The target is a YCII-related domain-containing protein from a Phycisphaerales bacterium.

Target sequence: MKFVILLEKTASPDAFQAVVPDHVAYMDDLHRRGALIAGGPFQDGRGGMVIIEAGDAAAARAIAQADPFIARGVETYSLRTWMVLTPVGPELLTRDGT

Starting binder, a nanobody numbered sequentially along its chain: QVKLQQSGGGLVQPGGSLRLSCAASESVPDILSKGWYRQAPGNQRELVATILSDGSTDYADSVKGRFTISRDNAKNTVYLQMNNLEPGDTAVYYCNLKVRLSRFGAFEYWGQGTQVTVSS

A model of the two together, with the target as the first chain:
Amino acid sequence: MKFVILLEKTASPDAFQAVVPDHVAYMDDLHRRGALIAGGPFQDGRGGMVIIEAGDAAAARAIAQADPFIARGVETYSLRTWMVLTPVGPELLTRDGT
Amino acid sequence: QVKLQQSGGGLVQPGGSLRLSCAASESVPDILSKGWYRQAPGNQRELVATILSDGSTDYADSVKGRFTISRDNAKNTVYLQMNNLEPGDTAVYYCNLKVRLSRFGAFEYWGQGTQVTVSS
């Protein structure tokens, strides 16, 4: 099942930036486990989005809550189950560095 | 360490113009975007304008047609030309640089802020 994690910044720029390396390592770990579909910051600078694969909502919530951004309180999140109806575009499919 | 130094800003009458500048202390590889944000007292910091590495631009609806983001890559500098200024444009303006850390994330760098005040 696919889930959307919507992140919203709640901390100062310095506090947020201090957590970035651990968040990046966590995203790498999710990718190696096959759980990371896509992710990145919004251009408005107020947060980001992470799309994940998980077995159910409880597993998805555990993934979100283990994110260093969320665990250390520099972002809040919402979690929504996402039904993917459209084909995935070639740009997402061409990321062979899986 | 990359440092962002802002210049420009100040007090201007309604309808006036200002140009903000933001210079990076060094050339930075793997830039994803450059942008301008603003924060008025009691409000959250909001996006004003961005320019992506491919040169494409995006603007907040409230500034479209009045503000123009531009860059000079040789000088590691991003600009905001602000025309037809209104009292609602009064804020501290911050420049922002997003730089790729890896395929899994990016760093953000922020300038120190520049006050813009539009008053009659």

Every structure and effect here comes from comparing computed models, not from measurement.

## Variant 1: F104S

Binder F104, in the CDR3 loop, rests against target M27, D28, H31 and L36. If you tried F104S, what would you anticipate for binding?

Result: A predicted decline from the reference, the best design so far. The variant has no reliable placement on the target. Small, polar serine probably cannot cover the patch that the ring occupies.

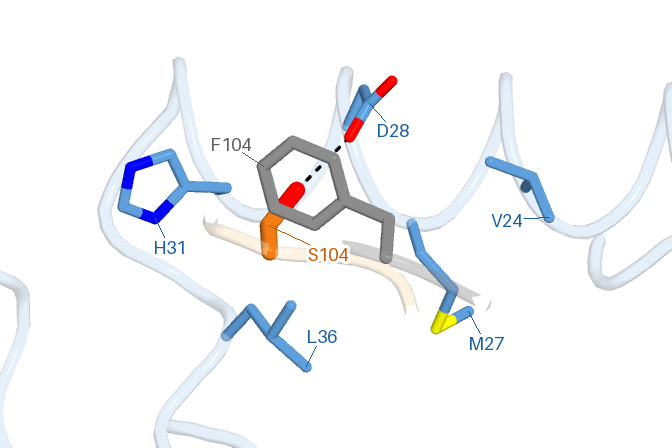
F104S near target M27, D28, H31 and L36, with the old side chain gray, the new one orange and target residues blue. Throughout, dashed lines are the polar contacts of just the one model drawn; the discussion ignores those that don't recur across predictions.

## Variant 2: R103Y

Binder R103, also in CDR3, only grazes target H31. Would R103Y hurt how this binder sticks?

Result: Yes, it is predicted to hurt, and the binding arrangement becomes uncertain. So faint a contact explains little, though arginine's charge or flexibility may suit the loop better than a stiff ring.

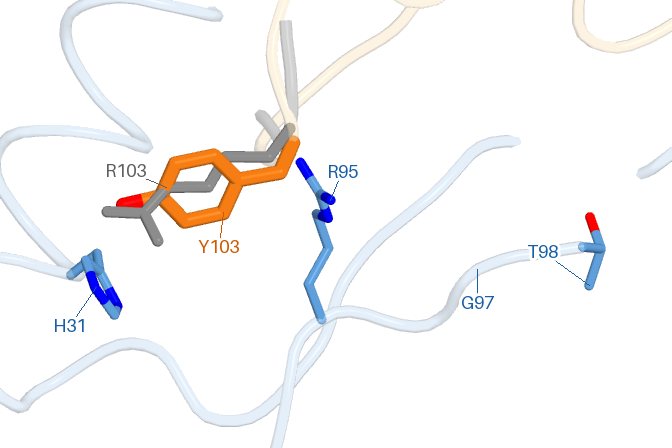
R103Y with target H31, R95, G97 and T98.

## Variant 3: F104L

Will F104L, which puts leucine in place of the ring lying on target M27, D28, H31 and L36, let the binder engage more strongly?

Result: No, far less strongly by prediction, with no dependable docking. Leucine is hydrophobic but branched, so the patch seems to need a broad, flat face as well as a greasy one.

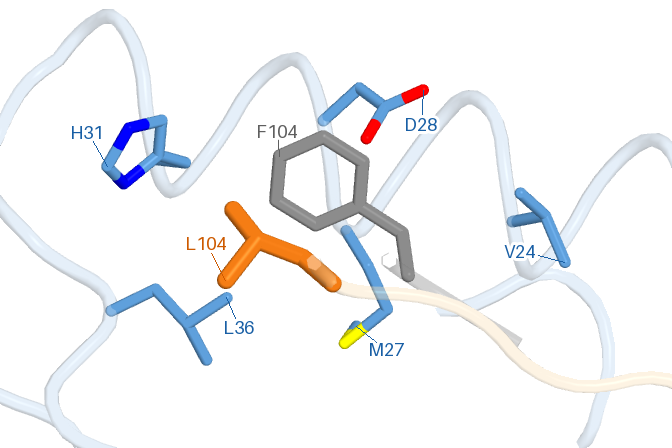
F104L with target V24, M27, D28, H31 and L36.

## Variant 4: F107N

Binder F107 in CDR3 lies against target V20 and P21. Would you expect F107N to loosen the hold?

Result: No, the modelled hold is about the same. N107 just brushes target Q17 and V20, and binder L101 stops packing against target V24. These lost contacts apparently contribute little, and the reference keeps F107.

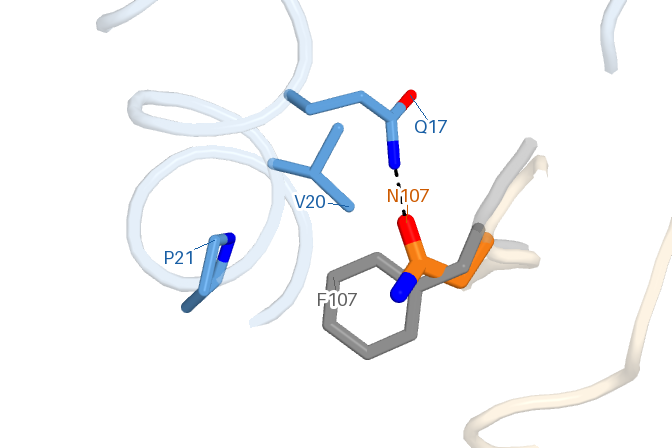
F107N with target Q17, V20 and P21.

## Variant 5: A106G

Binder A106 in CDR3 makes marginal contact with target V20. What does A106G do to affinity?

Result: It reduces predicted affinity, and no clear binding position emerges. Glycine removes a methyl group and frees the backbone, which may make the loop's shape harder to maintain.

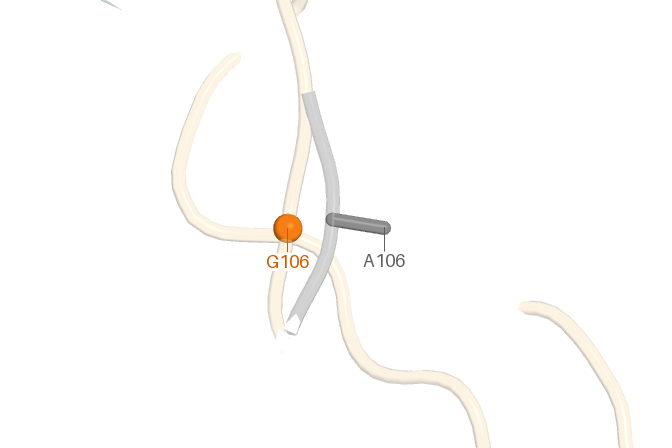
A106G, with no target residue close enough to be drawn.

## Variant 6: L52T

Binder L52, in CDR2, skims target Q43. What outcome would you anticipate from L52T?

Result: Essentially no predicted change, so the reference stands. T52 has no consistent target contact. Elsewhere, binder Q44 settles against target R46 while binder L47 leaves target D44. Leucine probably offers too little here for its loss to matter.

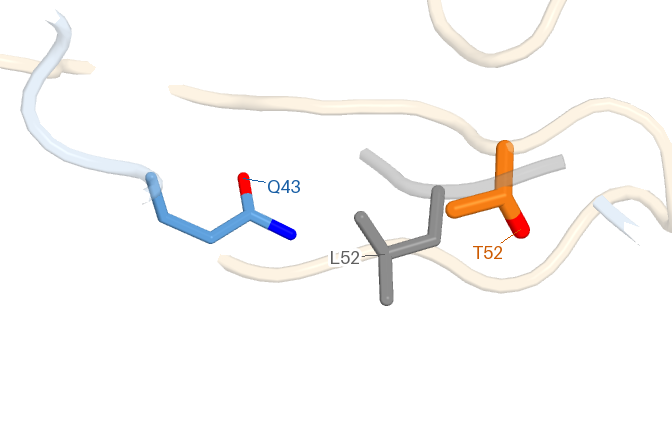
L52T with target Q43.

## Variant 7: G105P

Binder G105 in CDR3 sits just within reach of target V24. Would G105P hurt binding?

Result: Yes, it is expected to hurt, and the complex cannot be placed with confidence. Proline restricts the backbone and may forbid a turn that glycine allows beside binder F104.

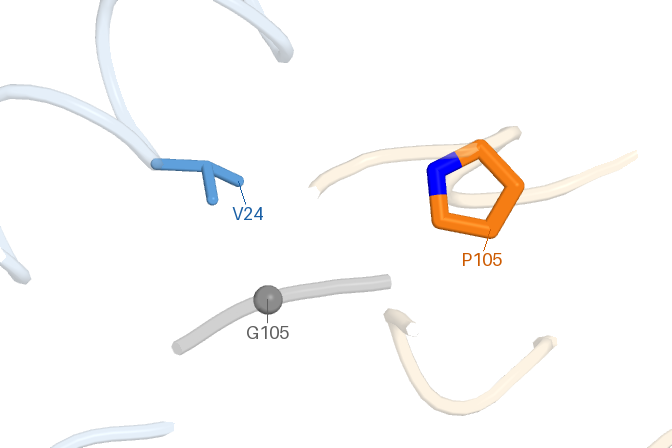
G105P overlaid on the reference pose, with target V24.

## Variant 8: E108D

Binder E108 in CDR3 forms a salt bridge with target K9 and a backbone hydrogen bond to target Q17. Will E108D let the binder engage more strongly?

Result: Yes, more strongly in the prediction, and this becomes the reference. D108 keeps the bond to Q17 but loses the salt bridge, so the contacts do not explain the gain. A shorter side chain with the same charge may simply fit more easily.

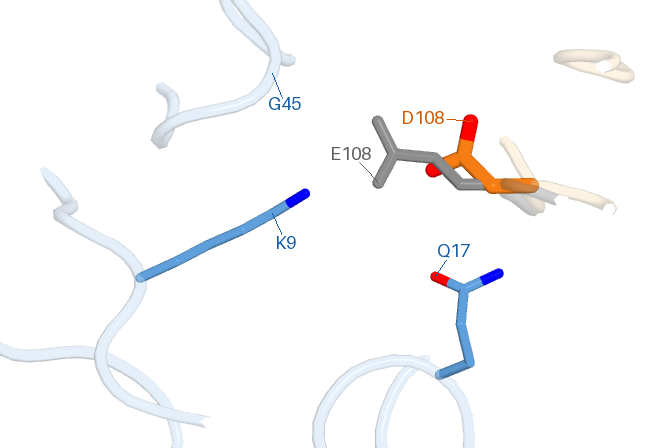
E108D with target K9, Q17 and G45.

## Variant 9: T50L

Binder T50 in CDR2 hardly reaches target Q43. Would you expect T50L to loosen the hold?

Result: No, it tightens the modelled hold and joins E108D in the reference. L50 packs against Q43. Although glutamine has a polar tip, its stem is nonpolar, and the longer leucine probably covers more of it.

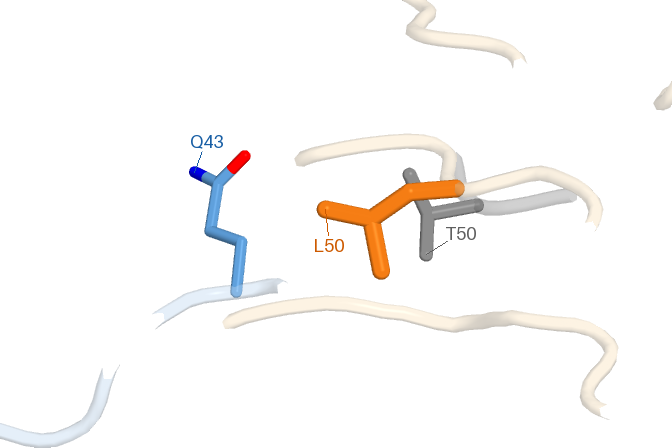
T50L with target Q43.

## Variant 10: R103I

Binder R103 has only its glancing contact with target H31. What does R103I do to affinity?

Result: It lowers computed affinity. I103 makes no lasting target contact, although binder Q44 now rests on target R46. Since tyrosine also loses ground, this position may prefer a flexible, charged residue for reasons its contacts do not show.

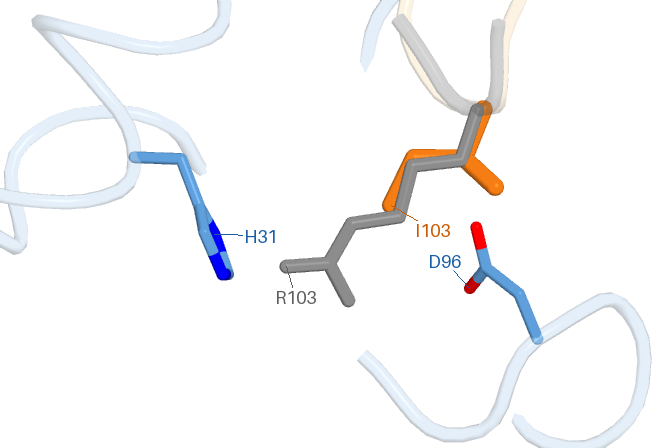
R103I with target H31 and D96.

## Variant 11: F104M

Binder F104 still covers target M27, D28, H31 and L36. If you tried F104M, what would you anticipate?

Result: A large predicted decline. The binder shifts on the target, and M104 finds no regular partner. With serine, leucine and methionine all falling short, the aromatic ring looks like an anchor that sets the binder's position.

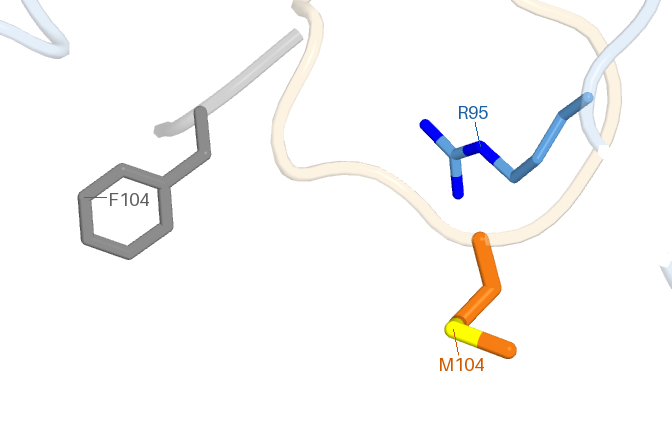
F104M with the two binders overlaid, showing target R95.

## Variant 12: A106M

Binder A106 lies at the edge of target V20. Would A106M hurt how the binder sticks?

Result: Yes, it is predicted to hurt. M106 packs against target P41, but binder K98 loses its own contact there, so one contact merely replaces another. Together with the glycine variant, this suggests alanine is about the size the loop accommodates best.

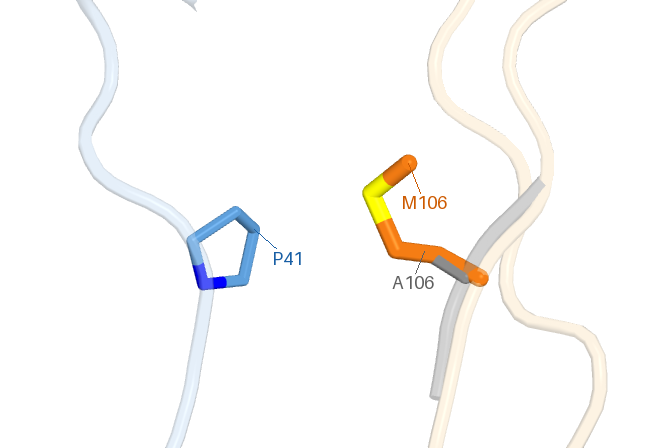
A106M with target P41.

## Variant 13: L52W

Binder L52 in CDR2 makes only light contact with target Q43. Will L52W let the binder engage more strongly?

Result: Yes, binding is predicted to strengthen, and the reference now carries E108D, T50L and L52W. W52 lies against both target Q43 and R95. Binder D58 gains a hydrogen bond to Q43 and binder Q44 packs against target R46, while binder K98 leaves target P41. Tryptophan's wide ring suits glutamine and arginine side chains, and it probably spans a gap that leucine and threonine leave open.

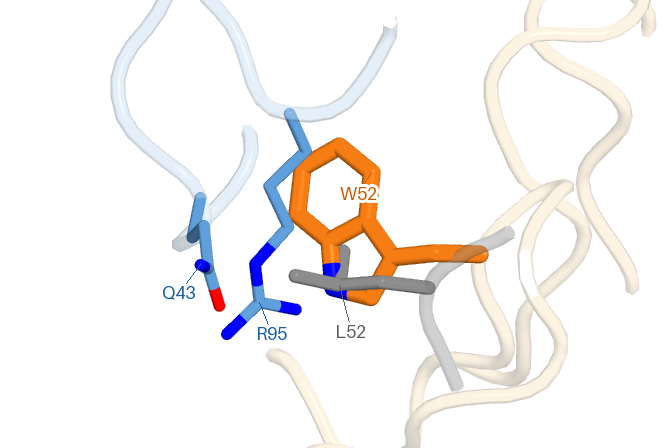
L52W with target Q43 and R95.

## Variant 14: L101F

In the reference, binder L101 of CDR3 brushes target V20 and V24. Would you expect L101F to loosen the hold?

Result: Yes, the modelled hold loosens greatly. F101 packs against target P21 and V24, and binder F107 also meets P21. These added contacts do not explain the loss, though the bulkier ring may disturb how the loop sits.

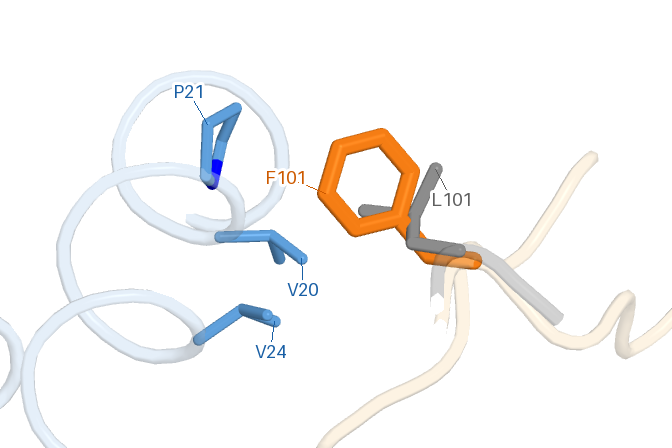
L101F with target V20, P21 and V24.

## Variant 15: S102R

Binder S102 in CDR3 scarcely contacts target V24. What does S102R do to affinity?

Result: It sharply reduces predicted affinity. Yet R102 rests on V24 and forms a salt bridge with target D28, while binder K98 and L101 regain packing on target P41 and V24, respectively. The contacts leave the drop unexplained, but a long side chain might crowd the region where binder F104 sits.

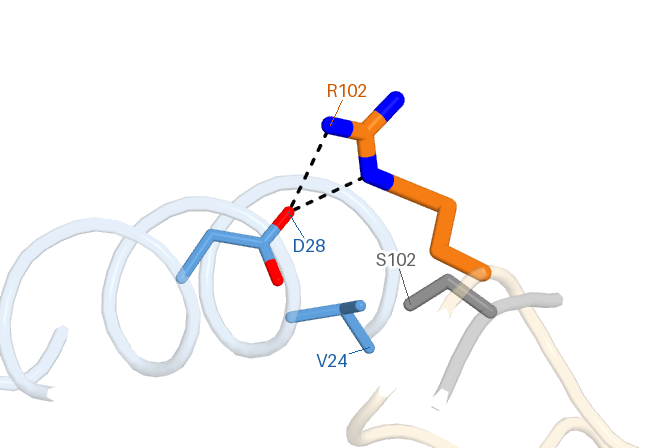
S102R with target V24 and D28.

## Variant 16: D108W

Binder D108 in CDR3 holds a backbone hydrogen bond to target Q17. What would you anticipate from D108W?

Result: A steep predicted decline, with no trustworthy arrangement of the complex. Aspartate outperforms both the longer glutamate and the much bulkier tryptophan, which suggests limited room here. Losing the negative charge may also matter.

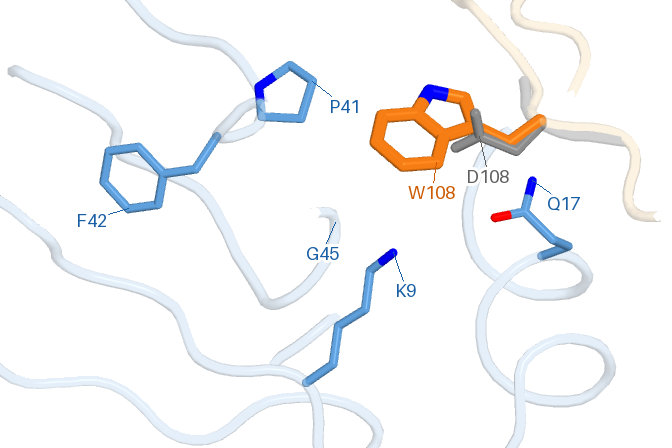
D108W overlaid on the reference pose, with target K9, Q17, P41, F42 and G45.

## Variant 17: S102W

Binder S102 just skirts target V24. Would S102W hurt binding?

Result: Yes, it is expected to hurt badly, and the binder's placement becomes unclear. Arginine and tryptophan differ in chemistry but share large size, so bulk is the likeliest problem at this position.

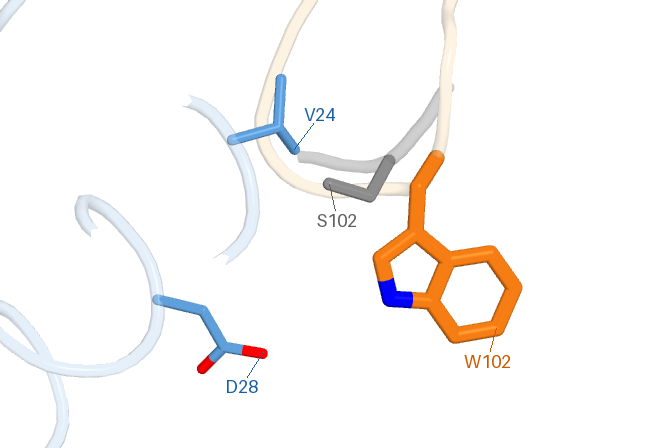
S102W overlaid on the reference pose, with target V24 and D28.

## Variant 18: L32Q

Binder L32, in CDR1, has a faint contact with target D96. Will L32Q let the binder engage more strongly?

Result: No, much less strongly by prediction, and no convincing docking remains. The faint contact cannot readily account for this. Leucine may support the binder's own loops through hydrophobic packing that polar glutamine cannot supply.

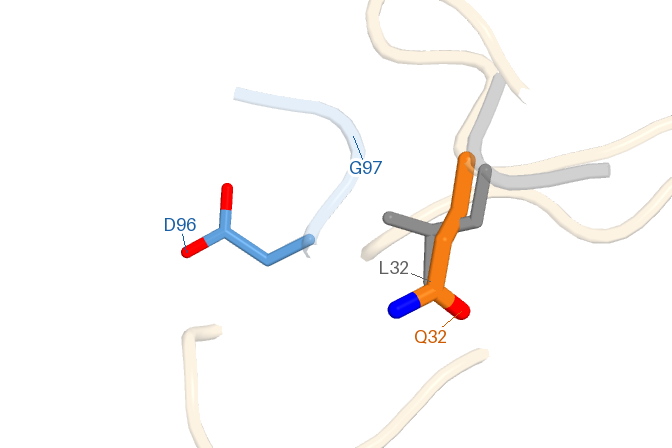
L32Q with target D96 and G97.

## Variant 19: D58Y

Binder D58 in CDR2 hydrogen-bonds to target Q43 and forms a salt bridge with target R95. Would you expect D58Y to loosen the hold?

Result: Yes, the computed hold is far looser. Y58 keeps no stable target contact, although binder L101 packs against target V24. The likely cause is the loss of a compact, negative group that serves both polar partners at once.

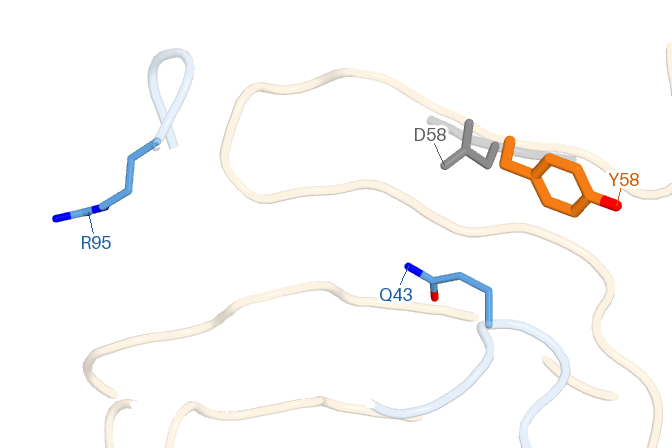
D58Y with target Q43 and R95.

## The final design

The best design combines E108D, T50L and L52W. It is predicted to bind far better than the starting nanobody, with moderate confidence in the modelled interface.

Final sequence: QVKLQQSGGGLVQPGGSLRLSCAASESVPDILSKGWYRQAPGNQRELVALIWSDGSTDYADSVKGRFTISRDNAKNTVYLQMNNLEPGDTAVYYCNLKVRLSRFGAFDYWGQGTQVTVSS

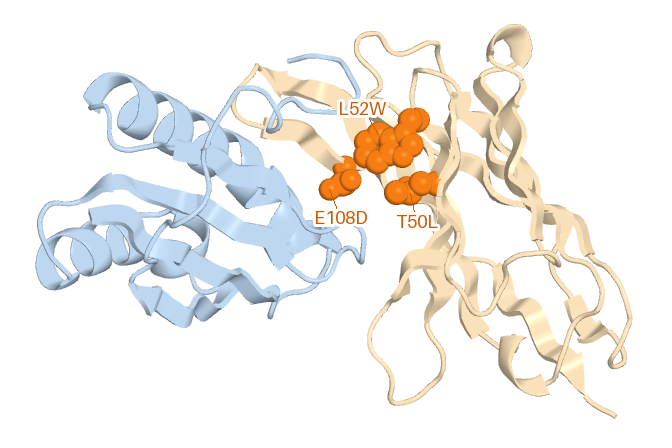
The whole final complex, with the target pale blue, the binder pale orange and the side chains that differ from the start as orange spheres.

## What this target wants

The predictions favor an aromatic anchor at binder position 104, covering target M27, D28, H31 and L36. They also favor a cluster around target Q43 and R95: leucine at binder 50 and tryptophan at 52 for packing, and aspartate at 58 for a hydrogen bond and a salt bridge. At binder 108, they prefer a short acidic residue that keeps the backbone bond to target Q17.

Other modelled contacts are not tested by swaps. Binder Y37 and L47 meet target Q43, binder Q44 meets target R46, and binder R100 bonds with target D96 and T98. Binder F107 lies on target Q17 and V20, but its ring appears dispensable in the starting design.

The predictions discourage extra bulk at binder 101, 102, 106 and 108, and favor keeping binder L32, R103, G105 and A106 despite their slight contacts. Added contacts alone are a poor guide: they accompany predicted gains around target Q43, but predicted losses when larger CDR3 side chains reach target V24 or P41.